# Tuning a helical minibinder against a rhodanese domain

The starting design was a minibinder of 63 residues and three helices, set against a rhodanese domain-containing protein from Flavobacteriaceae.

Target sequence: MKFKLLVVLLIPFIGFCQKKSIDKLLDTYNTRSIPYISVQQLKMNTEAFAILDTRKKEEFDVSHLPGAVWVGEKTEDAFLDSLMNSKKPVVVYCSVGIRSEDFGEKLARKTGKTVNNLYGGIFAWKDAGFKIVDAKGKTTQKVHTFSKNWEDYLRTGIPVH

Starting binder: QGPSIEEMEAYFKKPEDKYLFKKILKKYRQKAARASSEEELEEIYRMFLADVAELAQMAREGQ

The predicted pose of the binder on its target:
Amino acid sequence: MKFKLLVVLLIPFIGFCQKKSIDKLLDTYNTRSIPYISVQQLKMNTEAFAILDTRKKEEFDVSHLPGAVWVGEKTEDAFLDSLMNSKKPVVVYCSVGIRSEDFGEKLARKTGKTVNNLYGGIFAWKDAGFKIVDAKGKTTQKVHTFSKNWEDYLRTGIPVH
Amino acid sequence: QGPSIEEMEAYFKKPEDKYLFKKILKKYRQKAARASSEEELEEIYRMFLADVAELAQMAREGQ
């Protein structure tokens, strides 16, 4: 097999439309192993869902969706018991929806519950103009961007990394 | 002869870039497991390398 890494030099005019987008990130890195939910769908019915923040603690402390529970990357047995007692369907999220797919896939397998992945995560939520809160529950404009490279995917707010 | 999977992963220094490489690898291993011909496997590998190249470009831009 003789494959070579392609250098794309052919289409500078056409290529100017290849901006960074959350859609491209999710298409590149996700397998759609669990269903998506949009930020608009979640906003319309926020209290109907258990909202789980799957990011690192320091990301959650900068800001998170109102009412979100920080779970990180682990699924604790006591947390699983709490979820099994609740009738609410689950929404998992991270920055844009890549890490939360992995967590949500595992959670759905362990619990049998419907687990939805927030399409575009907290970035899309903030871009839609929806409220985010800091560790004290106060409204903030700050969003942890996971890394400096990811700042370009956040259209509004104050990036922190 | 191209680099091994292990060599490709080692190219990425930051933990977040290694994580994204593993997401790409998971996706294409699943596609390869369902492939029914050598032509399909060649196409899958080409797409895998294209996604890895894009991640590599992003990693360089973030330095």

All structures and binding effects described here were computational predictions, not measurements.

The binder faced the target with its second and third helices. On helix 2, L20 rested against the target's Y29, I98 and W150, while I24 also met Y29. The binder's Y19, K23 and K26 gathered around the target's acidic D102, with the lysines also reaching E101 and E105, respectively. Toward the ends of this stretch, the binder's E16 lay against target F146 and S147, and its K27 hydrogen-bonded to the backbone of target D27 and T28.

On helix 3, D51 touched the target's T28, E54 paired with its K24, and M58 and G62 made backbone hydrogen bonds to its N149. Each mutant was built from, and compared with, the best design so far: the incumbent.

## K26A

Under K26A, the binder's predicted affinity fell. The helix 2 lysine had formed salt bridges with the target's D102 and E105, whereas alanine, short and uncharged, made no steady contact. Binder K23 also lost its hydrogen bond to the backbone of target I98. This acidic patch appeared to favor a long, positive side chain, and K26 stayed.

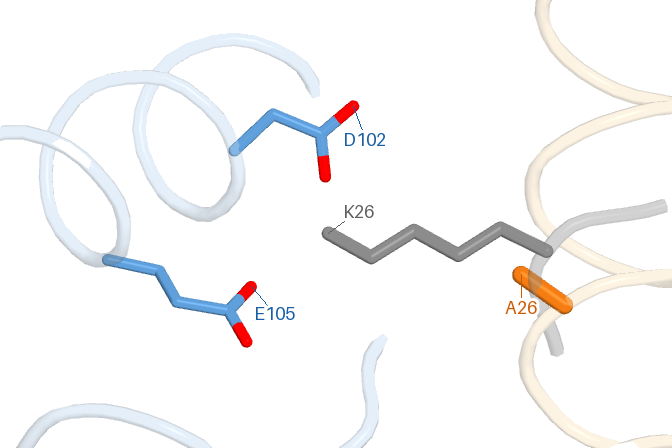
K26A beside target D102 and E105, with the old side chain in gray, the new one in orange and target residues in blue. Throughout, dashed lines are the polar contacts of just the one model drawn; the description keeps to bonds found in a majority of the models.

## G62A

Were the binder to take on G62A, the expected result would be essentially unchanged binding. Near the end of helix 3, glycine had made a backbone hydrogen bond to the target's N149, and alanine packed against that residue instead. The exchange may have been an even one, and the starting design remained the incumbent.

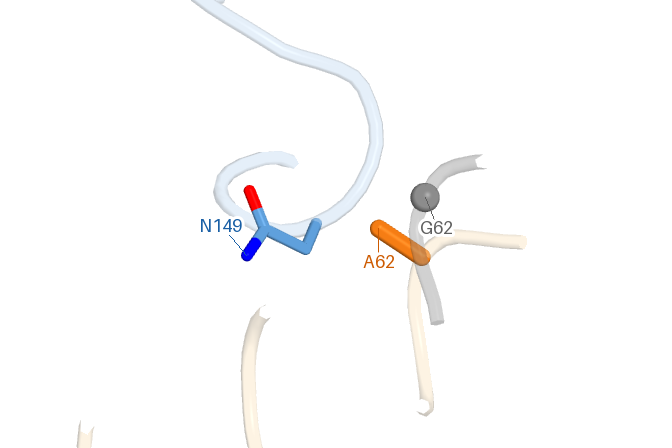
G62A with the target's N149.

## E61N

E61N seemed inconsequential for predicted binding. The helix 3 glutamate had only grazed the target's K20 and N149, and the shorter, neutral asparagine grazed just N149. There had apparently been little to lose, and the replacement was set aside.

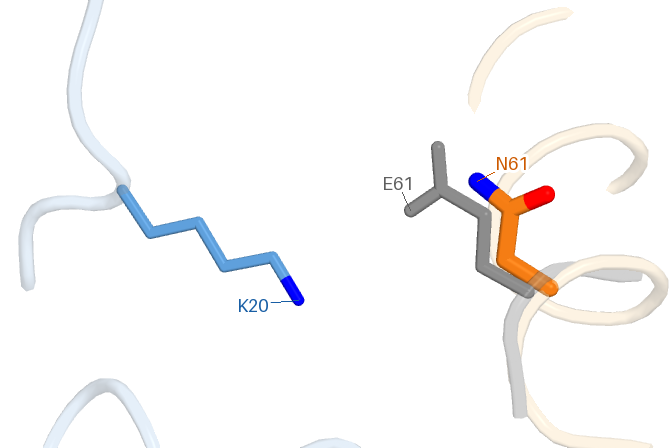
E61N with the target's K20.

## E61R

The E61R mutant was predicted to bind about as tightly as the incumbent. Reversing the charge put a positive side chain near the target's K20, normally an unfavorable pairing, while binder Y19 gained packing against target D102. With negative, neutral and positive residues faring alike, position 61 seemed to matter little. Glutamate stayed.

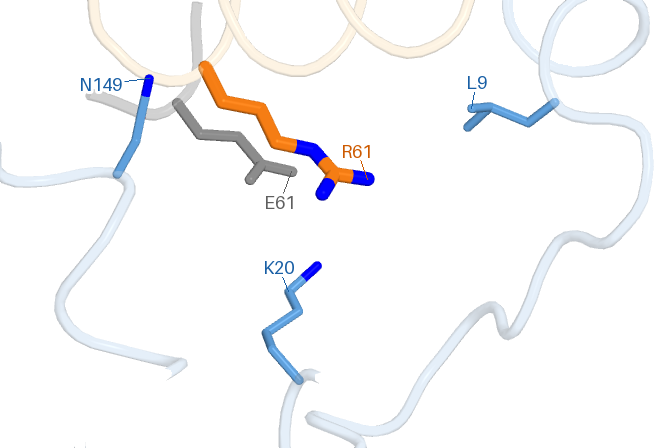
E61R with target L9, K20 and N149.

## D17F

With D17F, computed affinity rose. The helix 2 aspartate had made no steady target contact, and phenylalanine only brushed the target's N149. Next door, however, binder E16 gained a hydrogen bond to target W150. The benefit may therefore have been indirect, with the loss of a neighboring negative charge or the added bulk helping E16 settle into place. This mutant became the incumbent.

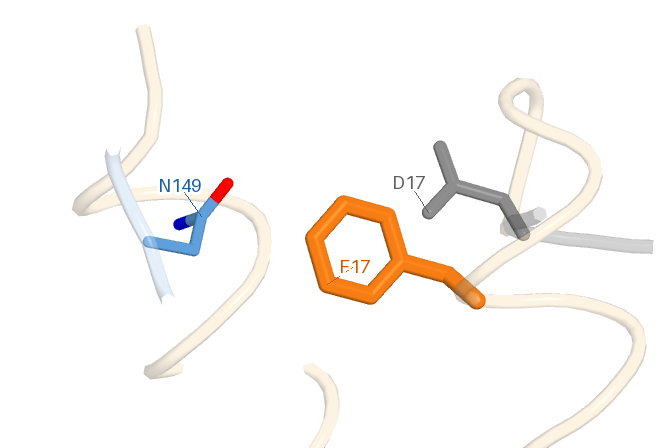
D17F with the target's N149.

## G62A alongside F17

Adding G62A to the new incumbent left modelled binding about where it was. Here glycine had made only glancing contact with the target's N149. Alanine packed against it, but binder M58 lost its backbone hydrogen bond to the same residue. The replacement was not kept.

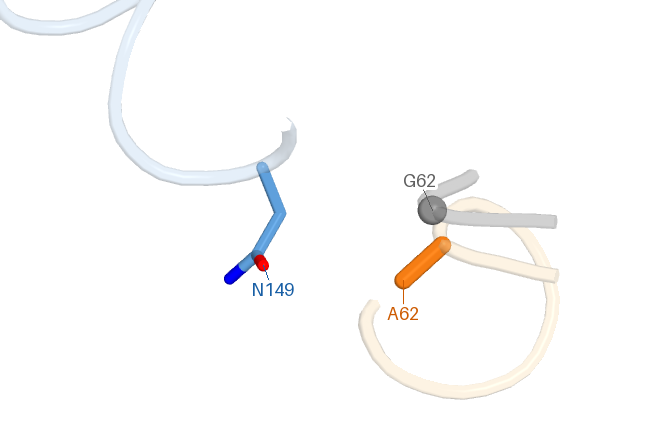
G62A and target N149 in the design carrying F17.

## Q57F

Q57F appeared to make no real difference to predicted binding. Neither glutamine nor phenylalanine held a steady target contact from this helix 3 position, so the ring had no lasting partner. The backbone hydrogen bond from binder M58 to target N149 again disappeared, at no evident cost. Q57 was retained.

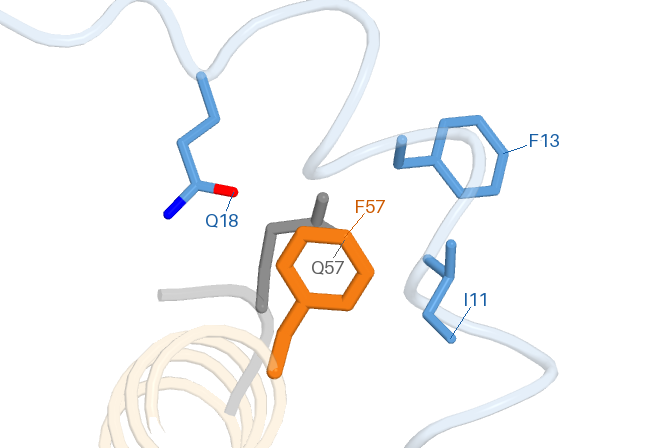
Q57F with target I11, F13 and Q18.

## Y11W

The Y11W mutant was expected to hold the target about as well as the incumbent did. This position lay on helix 1, where neither tyrosine nor the larger tryptophan engaged the target steadily. Binder M58 lost its bond to target N149 here too, further suggesting that the bond was dispensable. The incumbent stood.

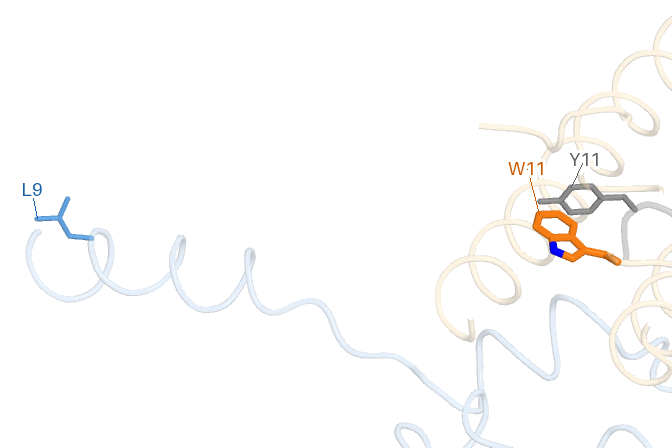
Y11W with the target's L9.

## M58I

Under M58I, predicted affinity held roughly steady. In the incumbent, this helix 3 methionine had packed against the target's W150 and made a backbone hydrogen bond to N149. Branched isoleucine kept the bond but packed against N149 instead, and the binder's pose shifted. Either hydrophobic shape seemed acceptable, and methionine stayed.

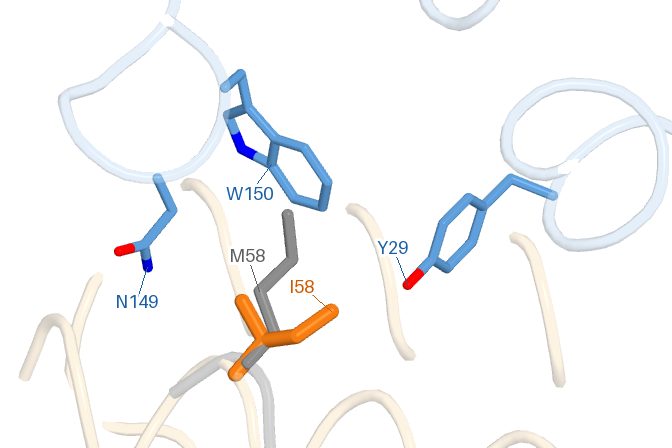
M58I with target Y29, N149 and W150, the old binder laid onto the new pose.

## G2Y

Giving the binder G2Y produced no appreciable change in computed binding. Glycine, in the loop at the start of the chain, had no steady target contact, and tyrosine barely reached the target's F3. So light a touch between rings probably buried little surface, and it was not carried forward.

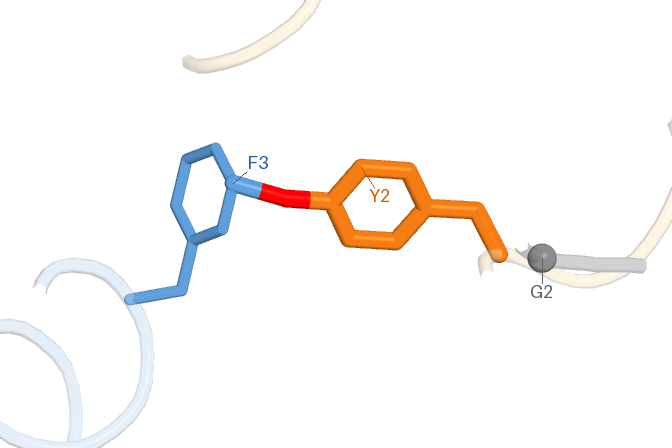
G2Y with the target's F3, the old binder laid onto the new pose.

## Y28L

Y28L proved favorable to predicted binding. Neither residue made a steady target contact from this helix 2 position, so the contacts did not explain the gain. Leucine generally favors helices more than tyrosine does and may have steadied the binder's fold, though that remained conjecture. The incumbent now carried F17 and L28.

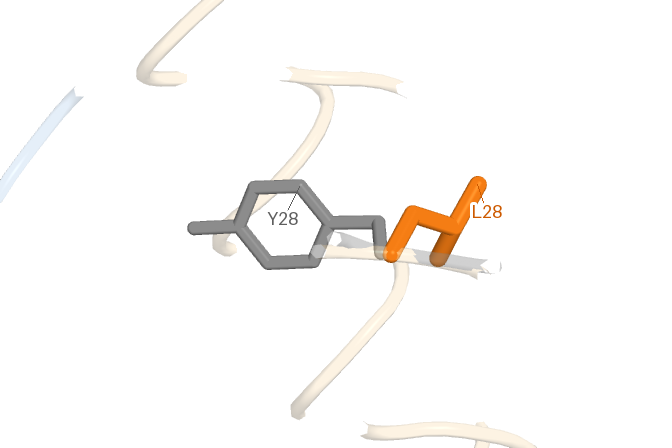
Y28L, with no target residue close enough to be drawn.

## G62A alongside F17 and L28

On this background, the G62A mutant was predicted to bind about as well as the incumbent. Glycine's backbone hydrogen bond to the target's N149 gave way to a faint touch from alanine. The details had varied between backgrounds, but the added methyl group made little difference in any of them. Glycine stayed.

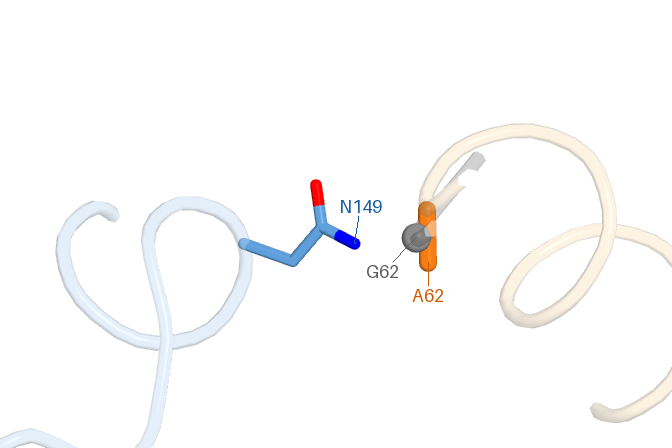
G62A and target N149 in the design carrying F17 and L28.

## L20Y

Under L20Y, modelled affinity dropped sharply. Tyrosine packed against the same target residues as the helix 2 leucine had: Y29, I98 and W150. However, binder K26 lost its salt bridge to target D102. The larger, rigid side chain may have fitted this hydrophobic site poorly and disturbed the helix's seating. Leucine was retained.

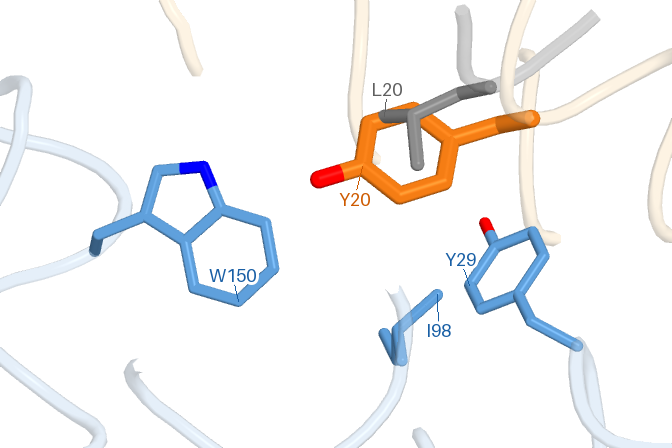
L20Y among target Y29, I98 and W150.

## E16D

Were the binder to adopt E16D, the predicted result would be weaker binding. The helix 2 glutamate had packed against the target's F146 and hydrogen-bonded to W150, while aspartate scarcely touched W150. The charge was the same but the side chain was a methylene shorter, which pointed to reach as the missing ingredient. E16 stayed.

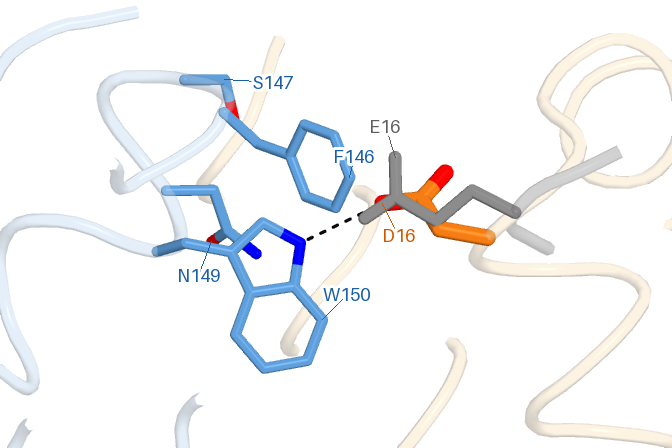
E16D with target F146, S147, N149 and W150.

## L20F

L20F came out strongly unfavorable to computed binding. Phenylalanine kept leucine's contacts with the target's Y29, I98 and W150 and added F146, while binder M58 gained packing against target L25. Yet binder K26 again lost its salt bridge to target D102. Since phenylalanine lacks tyrosine's hydroxyl, the ring itself was the likelier problem, and extra contacts did not make up for it. The mutant was dropped.

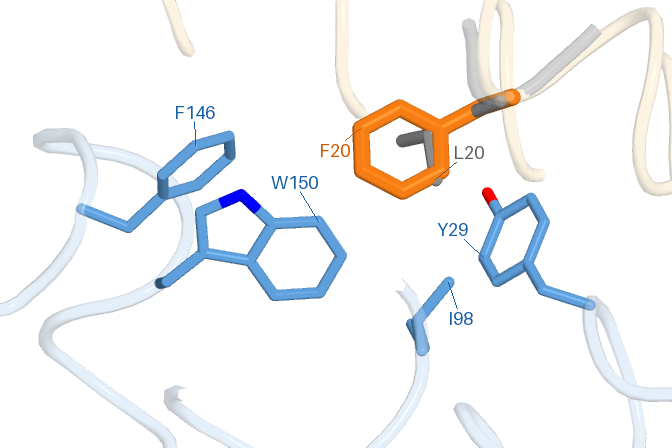
L20F among target Y29, I98, F146 and W150.

## L20V

The L20V mutant was predicted to bind far less tightly than the incumbent. It had no reliable pose, so its contacts could not be compared with leucine's. Valine is shorter and less suited to helices, and may have underfilled the space between the target's Y29, I98 and W150. With larger and smaller residues both faring badly, the site appeared to select for leucine's size and shape, and L20 stayed.

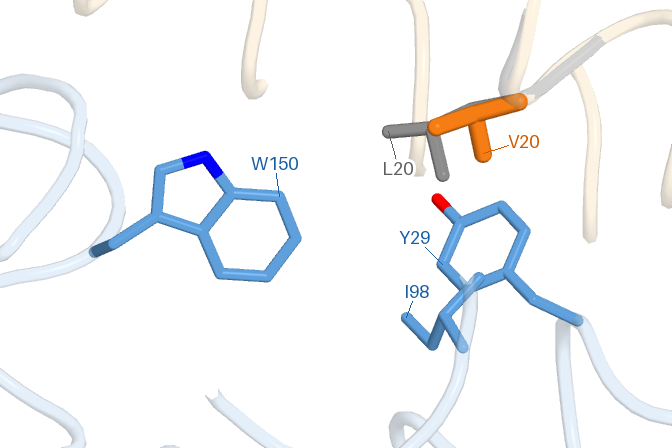
L20V with target Y29, I98 and W150, the mutant laid onto the earlier design's pose.

## K27Y

With K27Y, expected affinity fell steeply. The helix 2 lysine had hydrogen-bonded to the backbone of target D27 and T28 and packed against T31, whereas tyrosine merely skimmed T31. Binder K23 also lost its bond to the target's I98 backbone, and binder L55 its packing on target Y29. Lysine's flexible chain and terminal amine probably suited the backbone carbonyls in a way a stiff ring could not. K27 was kept.

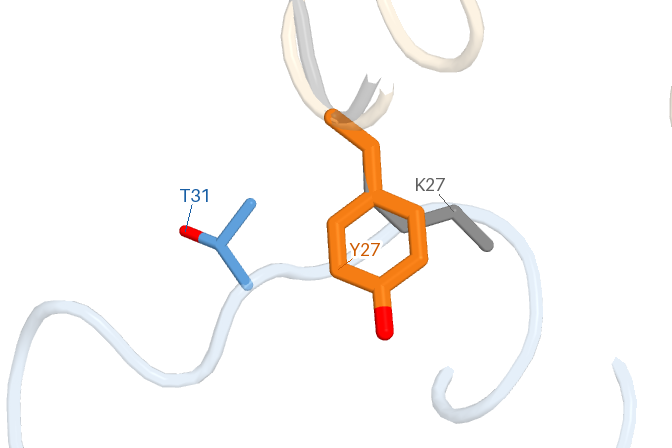
K27Y with the target's T31, the old binder laid onto the new pose.

## K23P

Introducing K23P brought a large loss of predicted binding. Lysine had packed against the target's Y29, I98 and D102, hydrogen-bonded to the I98 backbone, and formed salt bridges with E101 and D102. The mutant had no dependable pose. Proline removed the charge and could also have disrupted helix 2, so the two effects could not be separated. The incumbent stood.

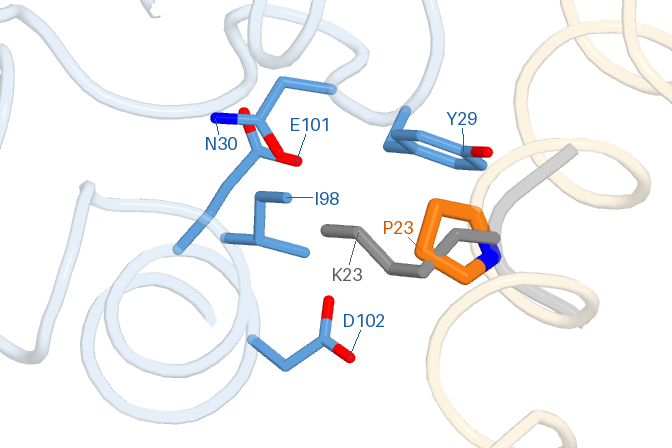
K23P with target Y29, N30, I98, E101 and D102, the mutant laid onto the earlier design's pose.

## The final design

The best design overall carried D17F and Y28L. It had a confidently modelled interface and was predicted to bind far better than the start, although neither new side chain was among its steady target contacts.

Final binder: QGPSIEEMEAYFKKPEFKYLFKKILKKLRQKAARASSEEELEEIYRMFLADVAELAQMAREGQ

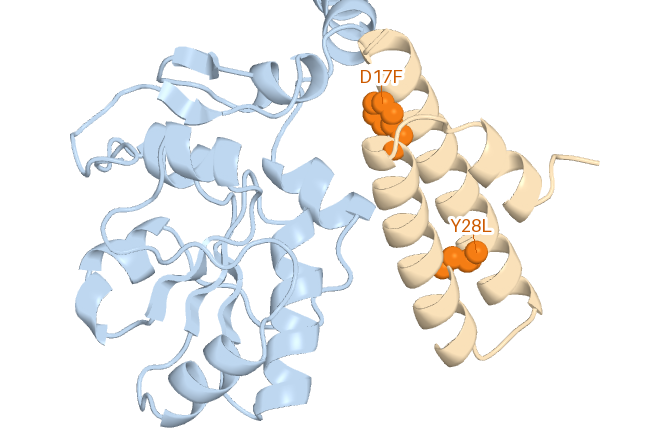
The whole final complex, with the target in pale blue, the binder in pale orange and the side chains that differ from the start as orange spheres.

## What this target wants from a binder

The predictions favored an interface carried by helix 2. Binder position 20 called for leucine against the target's Y29, I98 and W150. Around it, they favored lysines at 23 and 26 facing the acidic E101, D102 and E105, lysine at 27 for the backbone of D27 and T28, and glutamate at 16, long enough to reach F146 and W150. F17 and L28 each helped, apparently indirectly.

Binder Y19 and I24, along with D51, E54 and L55 on helix 3, also contacted the target, but their importance went untested. Positions 2, 11, 57, 58, 61 and 62 tolerated the replacements tried without gaining from them.

The predictions argued against aromatic rings or valine at 20, proline at 23, tyrosine at 27, and shortening the side chains at 16 and 26. Above all, they favored preserving a closely fitted hydrophobic center flanked by long, charged side chains.